Interviewer: An arginine stands amid the leucines of this site on a STAS domain-containing protein from Enorma.

The target sequence is: MEEAGLDVRVVDGAPTARIALSGRLDTVSAPAFQEQALSLVADATTFVLDCSELSYLSSAGLRTLLLIHKRLMAKGARLALDGVVSSVRDVLDLTGFSGIFDVLG

The starting minibinder, of 89 residues, is: QRRKKYLRASRETYLEIFEEAVDADMPDSVSNAIFDLLTEAALKSSKDSPYVLIPLEKFEELVKNNPEAKEFFSEFLDEKFEVVEEEEN

Structure prediction before any mutation:
């Protein structure tokens, strides 16, 4: 596995999608993650990102999460974030995105 | 030490800008630049404040370099932002 800064693992693909993230969701990693995540949105009734090993979330990462969430809302679903660590949680709180997503735990 | 100018927005307006920017018809690079500016402004603002302050100088550089951003923000500047001065260090 290449050290590209983010590892994306589909834990469960349908209909209760769960994707585990490890590393950094930033400008470099966001495009590939976005493509993978959006490919799962069409069949998802629930969509959970396991963020327990996500150590960094940039503005580009926030943009990607918001896009995924809006696509889910169009079909009556919501984006849930599980296991968010304090450094990422701080970003979500300060930007107000913790009020938009379902931040679990 | 001199006074600096900022665009001041409520946190509600601020979130609205993110939501509109992600849907706007603009290149991904421009949308990302908007997210960069707004995210940095939020992280530097006091979390107890009901407002976010966007450095005017950085905003002006963004719109100077990105015509799509200039057009996007033209709908916000007259009604949703206030230009304020704040003392710096």
């Amino acid at each position: 596995m290449e050290e590209a800064g983010l590892d994306v693992r589909v834990v469960d693909g349908a209909p209760t999608a769960r994707i585990a993230l490890s590393g950094r969701l930033d400008t470099v990693s966001a495009p590939a993650f976005q493509e993978q995540a959006l490919s799962l949105v069409a069949d998802a009734t629930t969509f959970v990102l396991d963020c327990s090993e996500l150590s960094y979330l940039s503005s580009a990462g926030l943009r990607t999460l918001l896009l995924i969430h809006k696509r889910l809302m169009a079909k009556g679903a919501r984006l849930a974030l599980d296991g968010v660590v304090s450094s990422v949680r701080d970003v979500l709180d300060l930007t107000g995105f913790s009020g938009i997503f379902d931040v679990l735990g | 030490q001199r006074r600096k100018k900022y665009l001041r927005a409520s946190r509600e307006t601020y979130l609205e800008i993110f939501e509109e920017a992600v849907d706007a018809d603009m290149p991904d690079s421009v949308s990302n630049a908007i997210f960069d500016l707004l995210t940095e402004a939020a992280l530097k603002s006091s979390k107890d404040s009901p407002y976010v302050l966007i450095p005017l100088e950085k905003f002006e550089e963004l719109v100077k370099n990105n015509p799509e951003a200039k057009e996007f923000f033209s709908e916000f500047l007259d009604e949703k932002f206030e230009v304020v001065e704040e003392e710096e260090n």

What kind of evidence do we have?

Designer: Both the structures and the changes in binding are computed, not measured. Each design edits the incumbent, the best binder so far.

Interviewer: What does D28S/D36S do in the binder's second helix?

Designer: It is expected to hurt. D28 forms a salt bridge with target R63, and D36 a hydrogen bond with target S59. The shorter, neutral serines hardly reach those partners, and either loss could matter.

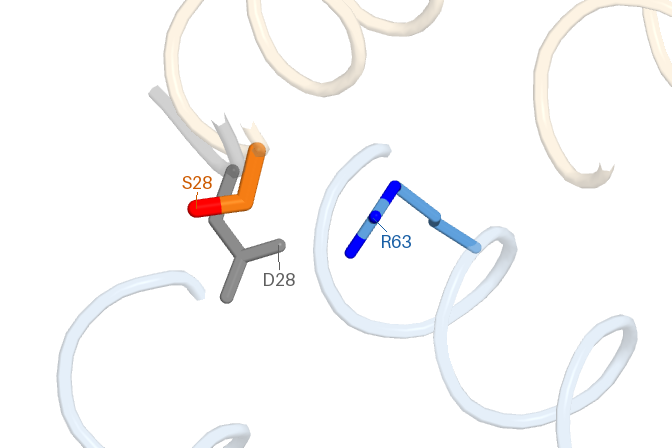
D28S beside target R63, with the old side chain gray, the new one orange and the target blue. These views use one predicted model apiece and draw its polar contacts as dashes; the description keeps to bonds found in a majority of the models.

Interviewer: And L15E/V22D, in the first helix?

Designer: The predicted effect is strongly negative. Position 15 leaves target G96 and F97, and position 22 leaves target L66 and L67. D22 finds target H69 and K70, but the binder shifts. Carboxylates probably suit these greasy surfaces poorly.

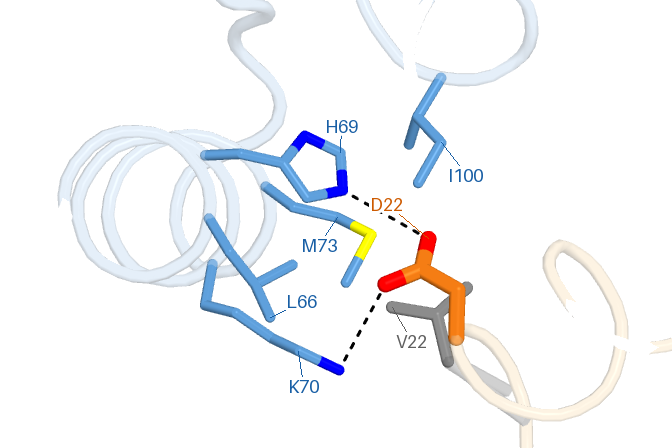
V22D with target L66, H69, K70 and I100, the old binder overlaid on the new pose.

Interviewer: What about D28S/F35I?

Designer: It comes out behind in the prediction. The bridge to target R63 goes again, and isoleucine keeps target S59 and R63 but misses L62 and L66, which the ring reaches.

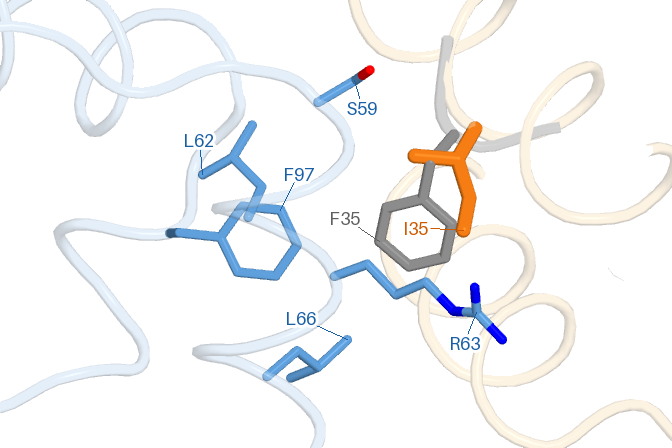
F35I among target S59, L62, R63 and L66.

Interviewer: How does S31T/A42Y fare, in the second helix?

Designer: It is predicted to weaken binding greatly. T31 lacks serine's hydrogen bond to target R63. Y42 spreads over target L94, T95 and G96, while binder R11 and L15 lose their hold there, suggesting that the ring crowds its neighbours.

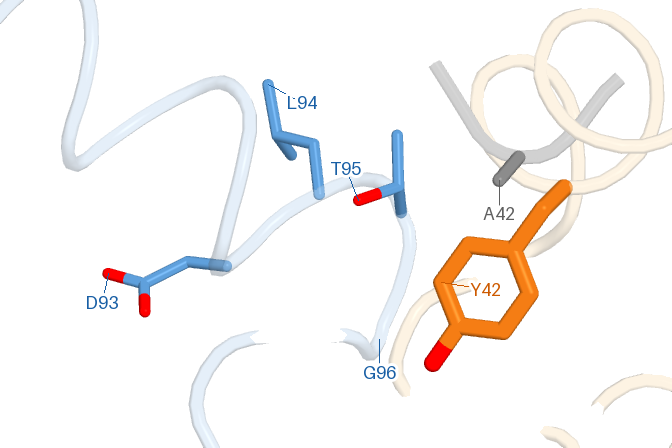
A42Y against target L94, T95 and G96.

Interviewer: And S31Q/F35A?

Designer: This is expected to help, and it becomes the incumbent. Q31 rests on target R63 without serine's hydrogen bond, and A35 gives up target L62 and L66. Meanwhile binder Y14 gains packing and a hydrogen bond to the backbone of target T95, and binder L15 reaches target I100. The helices may settle differently, though neither edit can be credited alone.

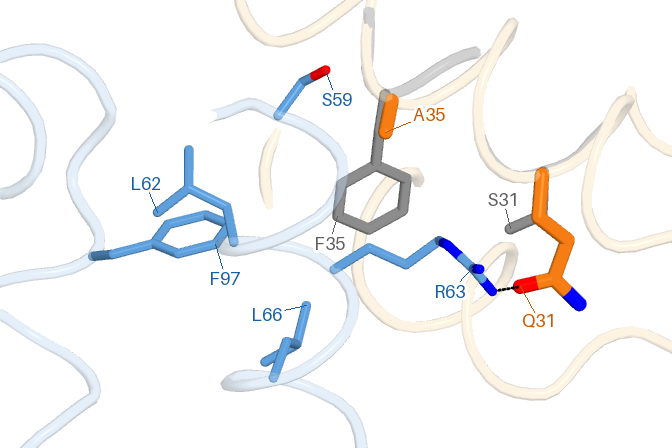
S31Q/F35A near target S59, L62, R63 and L66.

Interviewer: What happens with Y14F/L15R?

Designer: It falls far behind in the prediction. Without its hydroxyl, position 14 cannot bond to target T95 and loses steady contact. R15 still lies on target F97 and I100, but its charge is probably costly there.

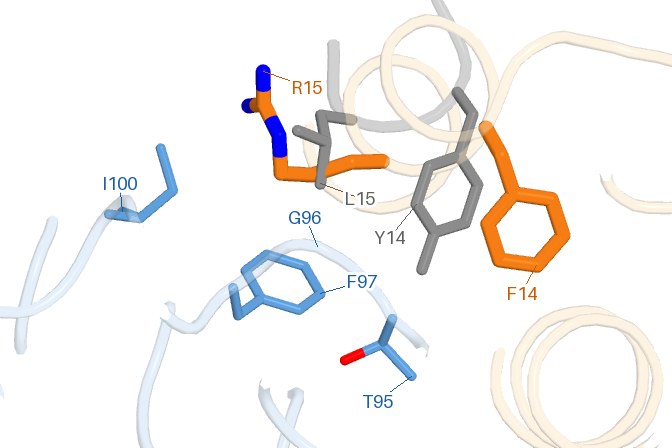
Y14F/L15R with target T95, G96, F97 and I100.

Interviewer: And E20P/D28F?

Designer: That is expected to hurt badly. F28 touches target R63 but cannot form a salt bridge. Position 20 only grazes target K70 either way, though proline may disturb the first helix.

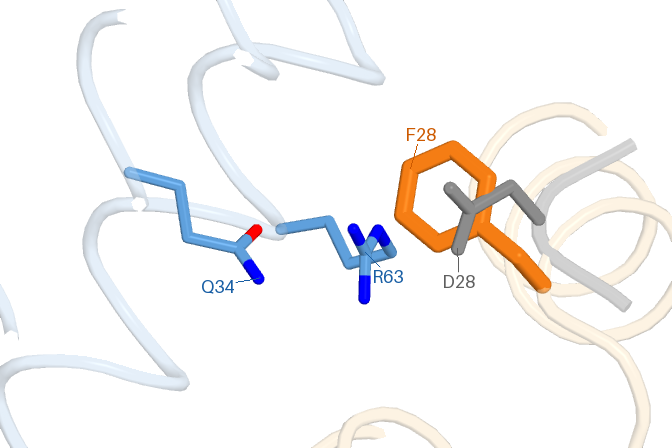
D28F near target Q34 and R63.

Interviewer: What of A35F/T39V?

Designer: The prediction is essentially level, so the incumbent stays. F35 meets the same target residues as alanine, S59 and R63, while V39 adds target L62 and T95. Binder Y14 lets go of T95, perhaps cancelling the gain.

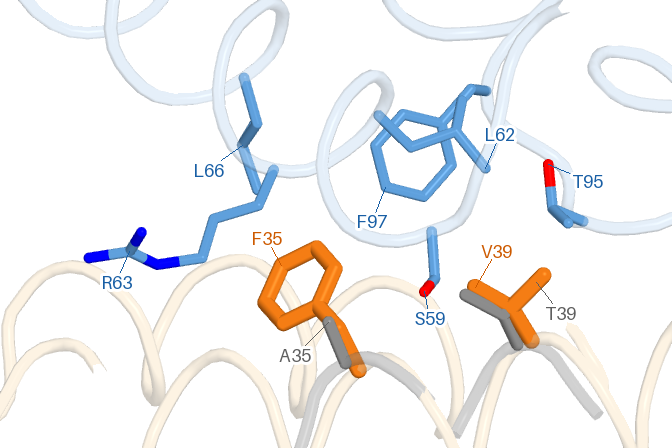
A35F/T39V with target S59, L62, R63 and T95.

Interviewer: How about E19Y/D23I?

Designer: The predicted effect is large and negative. Y19 keeps target L66, but the backbone hydrogen bond with target K70 disappears. I23 forfeits salt bridges to target K70 and R71, a positive patch that seems to prefer acidic partners.

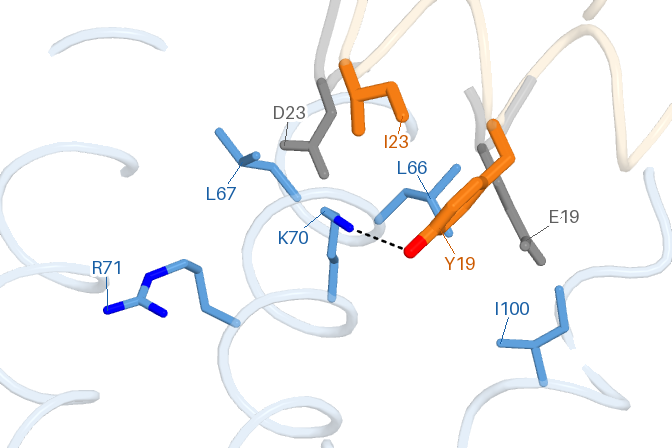
E19Y/D23I facing target L66, K70 and R71.

Interviewer: What comes of Y14F/A35S?

Designer: It is expected to hurt a great deal. F14 again loses the hydrogen bond to target T95. S35 bonds to target S59 but leaves R63, and binder D28 loses its bridge to that arginine. Both helices thus give up an anchor, which the new bond apparently cannot offset.

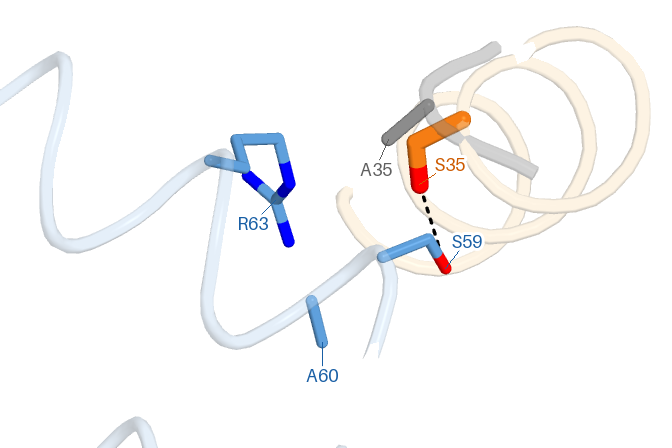
A35S beside target S59, A60 and R63.

Interviewer: And D28G/Q31W?

Designer: Binding is predicted to weaken sharply. Glycine removes the bridge to target R63 and may loosen the second helix. Tryptophan lies against that arginine, as glutamine does, but supplies no countercharge.

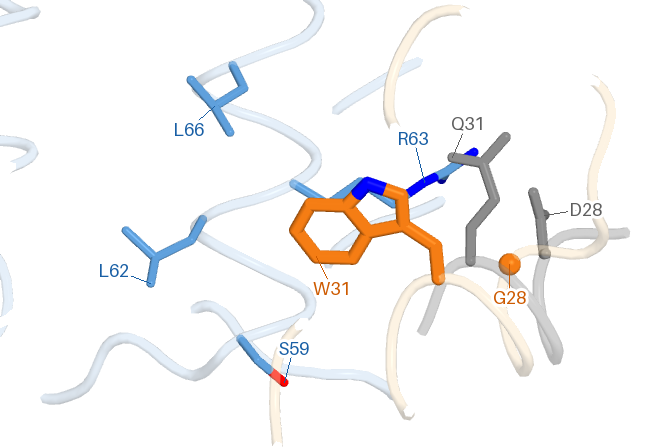
D28G/Q31W around target S59, L62, R63 and L66.

Interviewer: What does L15Y/Q31R do?

Designer: It is expected to hurt. Y15 keeps target F97 and I100 and adds L66, which binder E19 loses. R31 puts a positive charge beside target R63, so repulsion plausibly contributes.

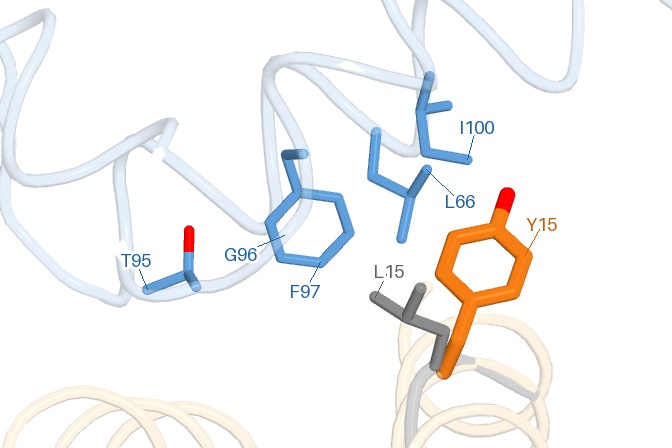
L15Y among target L66, F97 and I100.

Interviewer: And L15Q/F18H?

Designer: It comes out far behind in the prediction. Binder L15 and F18 together cover target L66, F97 and I100. Their polar replacements bond to the target backbone at G96 and T95, and the binder moves. Those bonds apparently cannot replace the hydrophobic fit.

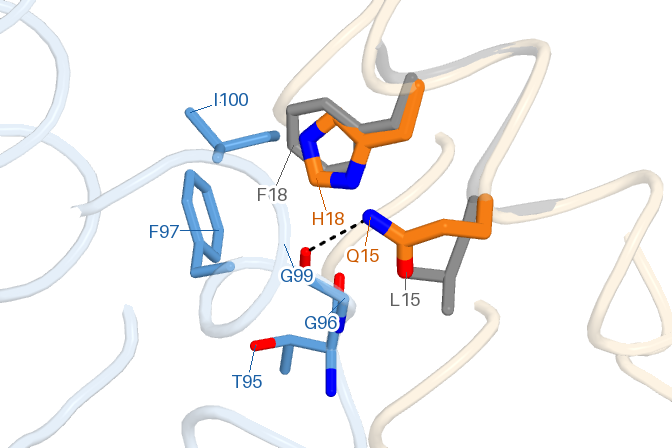
L15Q/F18H with target T95, G96, F97 and I100, the old binder overlaid on the new pose.

Interviewer: What about F18A/A42T?

Designer: The predicted effect is severely negative. In the incumbent, F18 lies against target R63, L66 and F97, and A42 against target T95. The edited binder cannot be placed reliably, so its contacts are unknown. Removing the ring may leave a hollow, and branched threonine may fit poorly where alanine sits, but both explanations are guesses.

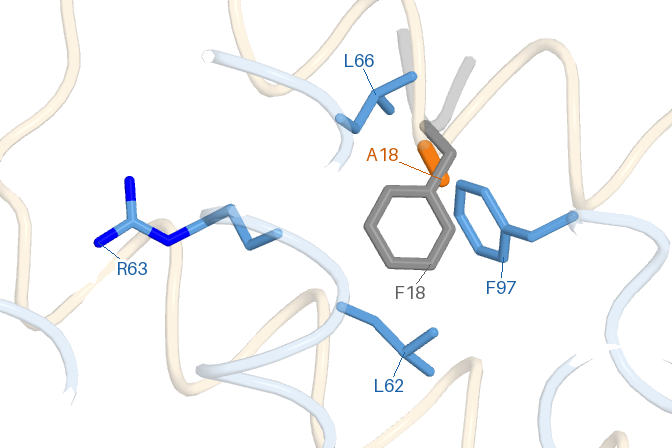
F18A with target L62, R63, L66 and F97.

Interviewer: How does E20Q/Q31N compare?

Designer: It is predicted to weaken binding considerably. Position 20 loses only a glancing touch on target K70, and the shorter N31 still rests on target R63, so the edited contacts explain little. Elsewhere, binder Y14 releases target T95 and binder D23 loses its bridge to target R71, hinting at an indirect effect.

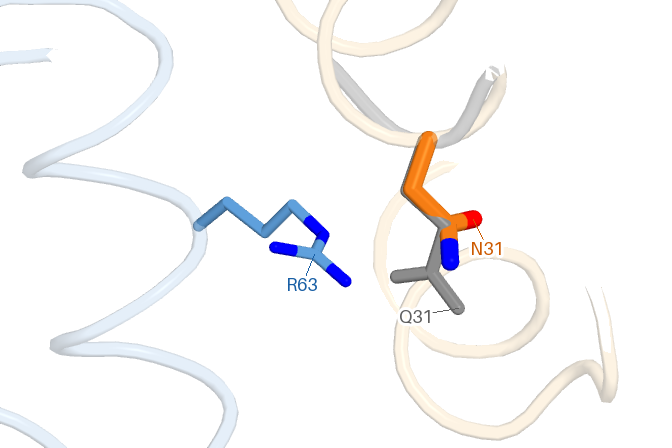
Q31N next to target R63.

Interviewer: And Y14H/E19Q?

Designer: That design lands behind the incumbent in the prediction. Histidine is shorter than tyrosine and keeps neither the bond nor the packing with target T95. Q19 stays on target L66 but loses the backbone hydrogen bond with target K70. Removing a negative charge near that lysine may also cost something.

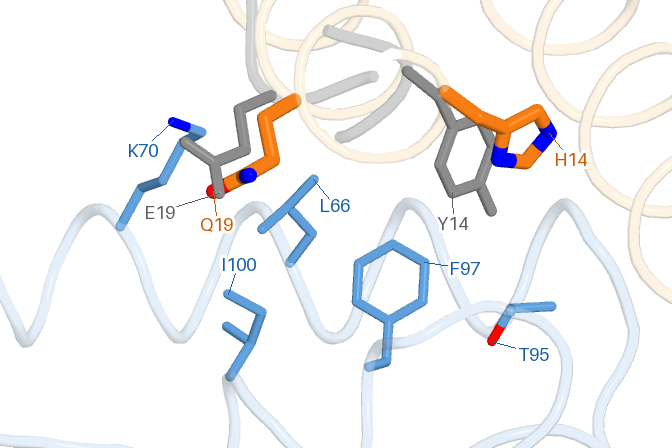
Y14H/E19Q with target L66, K70, T95 and F97.

Interviewer: What happens with D23R/T39S?

Designer: These edits are expected to hurt substantially. D23 pairs with target K70 and R71, whereas R23 only brushes target G99. Position 39 moves from target S59 to T95 as the whole binder shifts, and binder L15 comes off target F97 and I100. Reversing the charge opposite two basic residues is a likely cause, though the serine may contribute.

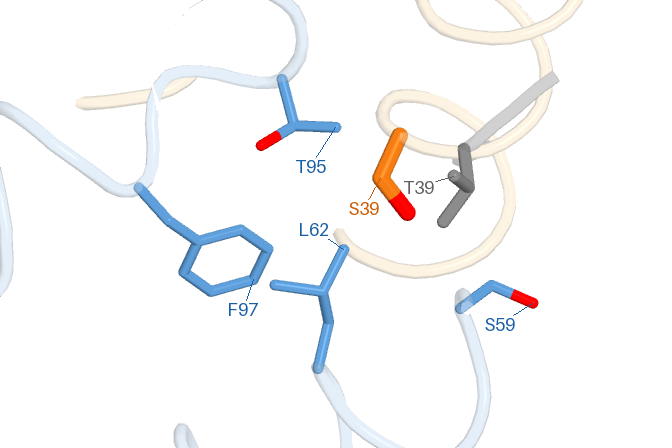
T39S near target S59, L62, T95 and F97.

Interviewer: And A35F/K64E?

Designer: It comes out ahead in the prediction and becomes the incumbent. F35 keeps target R63 and exchanges S59 for L62, a natural partner for a hydrophobic ring. Binder F18 takes over target T95 from binder Y14, and binder V22 regains target K70. Position 64, in the third helix, has no lasting contact with the target before or after. Its new negative charge might suit this positive site from a distance, or influence the binder's fold, but the two edits cannot be separated.

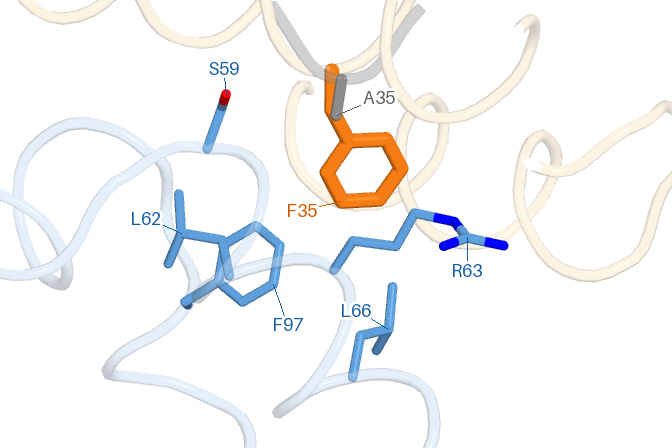
A35F among target S59, L62, R63 and L66.

Interviewer: What does E19Q/T39V do?

Designer: Its predicted effect is negative. E19 lies on target L66 and K70, and neutral Q19 keeps only the leucine. V39 holds target S59 and L62, as threonine does, and adds T95, but binder F18 loses T95, and binder L15 and L43 lose target I100 and V91 respectively. Both designs containing E19Q fall behind, which points tentatively to a role for the charge. The incumbent stays.

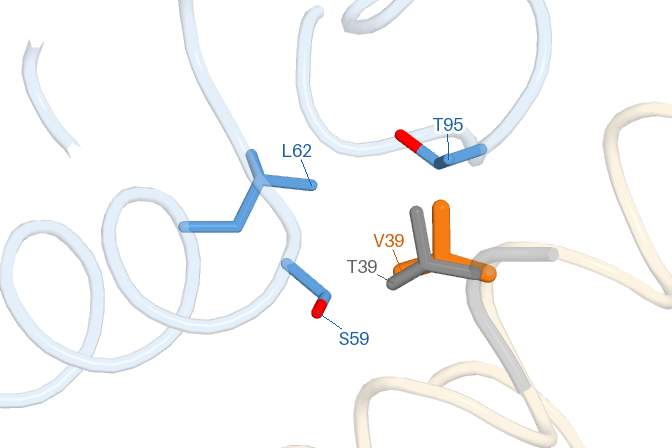
T39V with target S59, L62 and T95.

Interviewer: Which design is best overall?

Designer: The one carrying S31Q/K64E, with position 35 back at its original phenylalanine. It comes out far ahead of the start in the prediction, and its interface is modelled with confidence. There, binder Q31 and N32 both hydrogen bond to target R63, alongside the salt bridge from binder D28.

Its sequence is: QRRKKYLRASRETYLEIFEEAVDADMPDSVQNAIFDLLTEAALKSSKDSPYVLIPLEKFEELVENNPEAKEFFSEFLDEKFEVVEEEEN

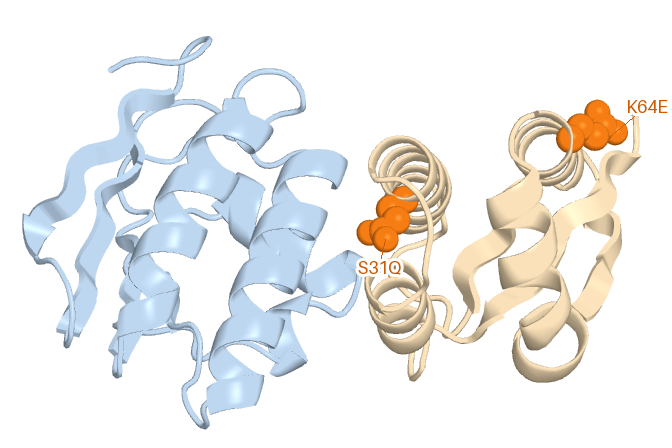
The whole final complex, with the target pale blue, the binder pale orange and the S31Q/K64E side chains as orange spheres.

Interviewer: So what does this target want from a binder?

Designer: The predictions favor two helices presenting a hydrophobic middle with acidic edges. On the first, binder L15, F18 and V22 cover target F97, I100, L66 and L67, while the acids E19 and D23 meet target K70. On the second, target R63 is best served by an aspartate at 28 and a glutamine at 31. Binder F35 and T39 cover target L62, although alanine is tolerated at 35, and binder D36 bonds to target S59. A small residue at 42 fits against target T95, with binder L43 and R11 holding target L94. Tyrosine seems worth keeping at 14, even though its bond is absent from the best design.

The predictions disfavor charged or polar residues at 15, 18 and 22, the loss of the interface acids, positive charge opposite target R63 or K70, extra bulk at 42, and proline or glycine within the helices. Since the edits come in pairs, each preference is an inference from the overall pattern.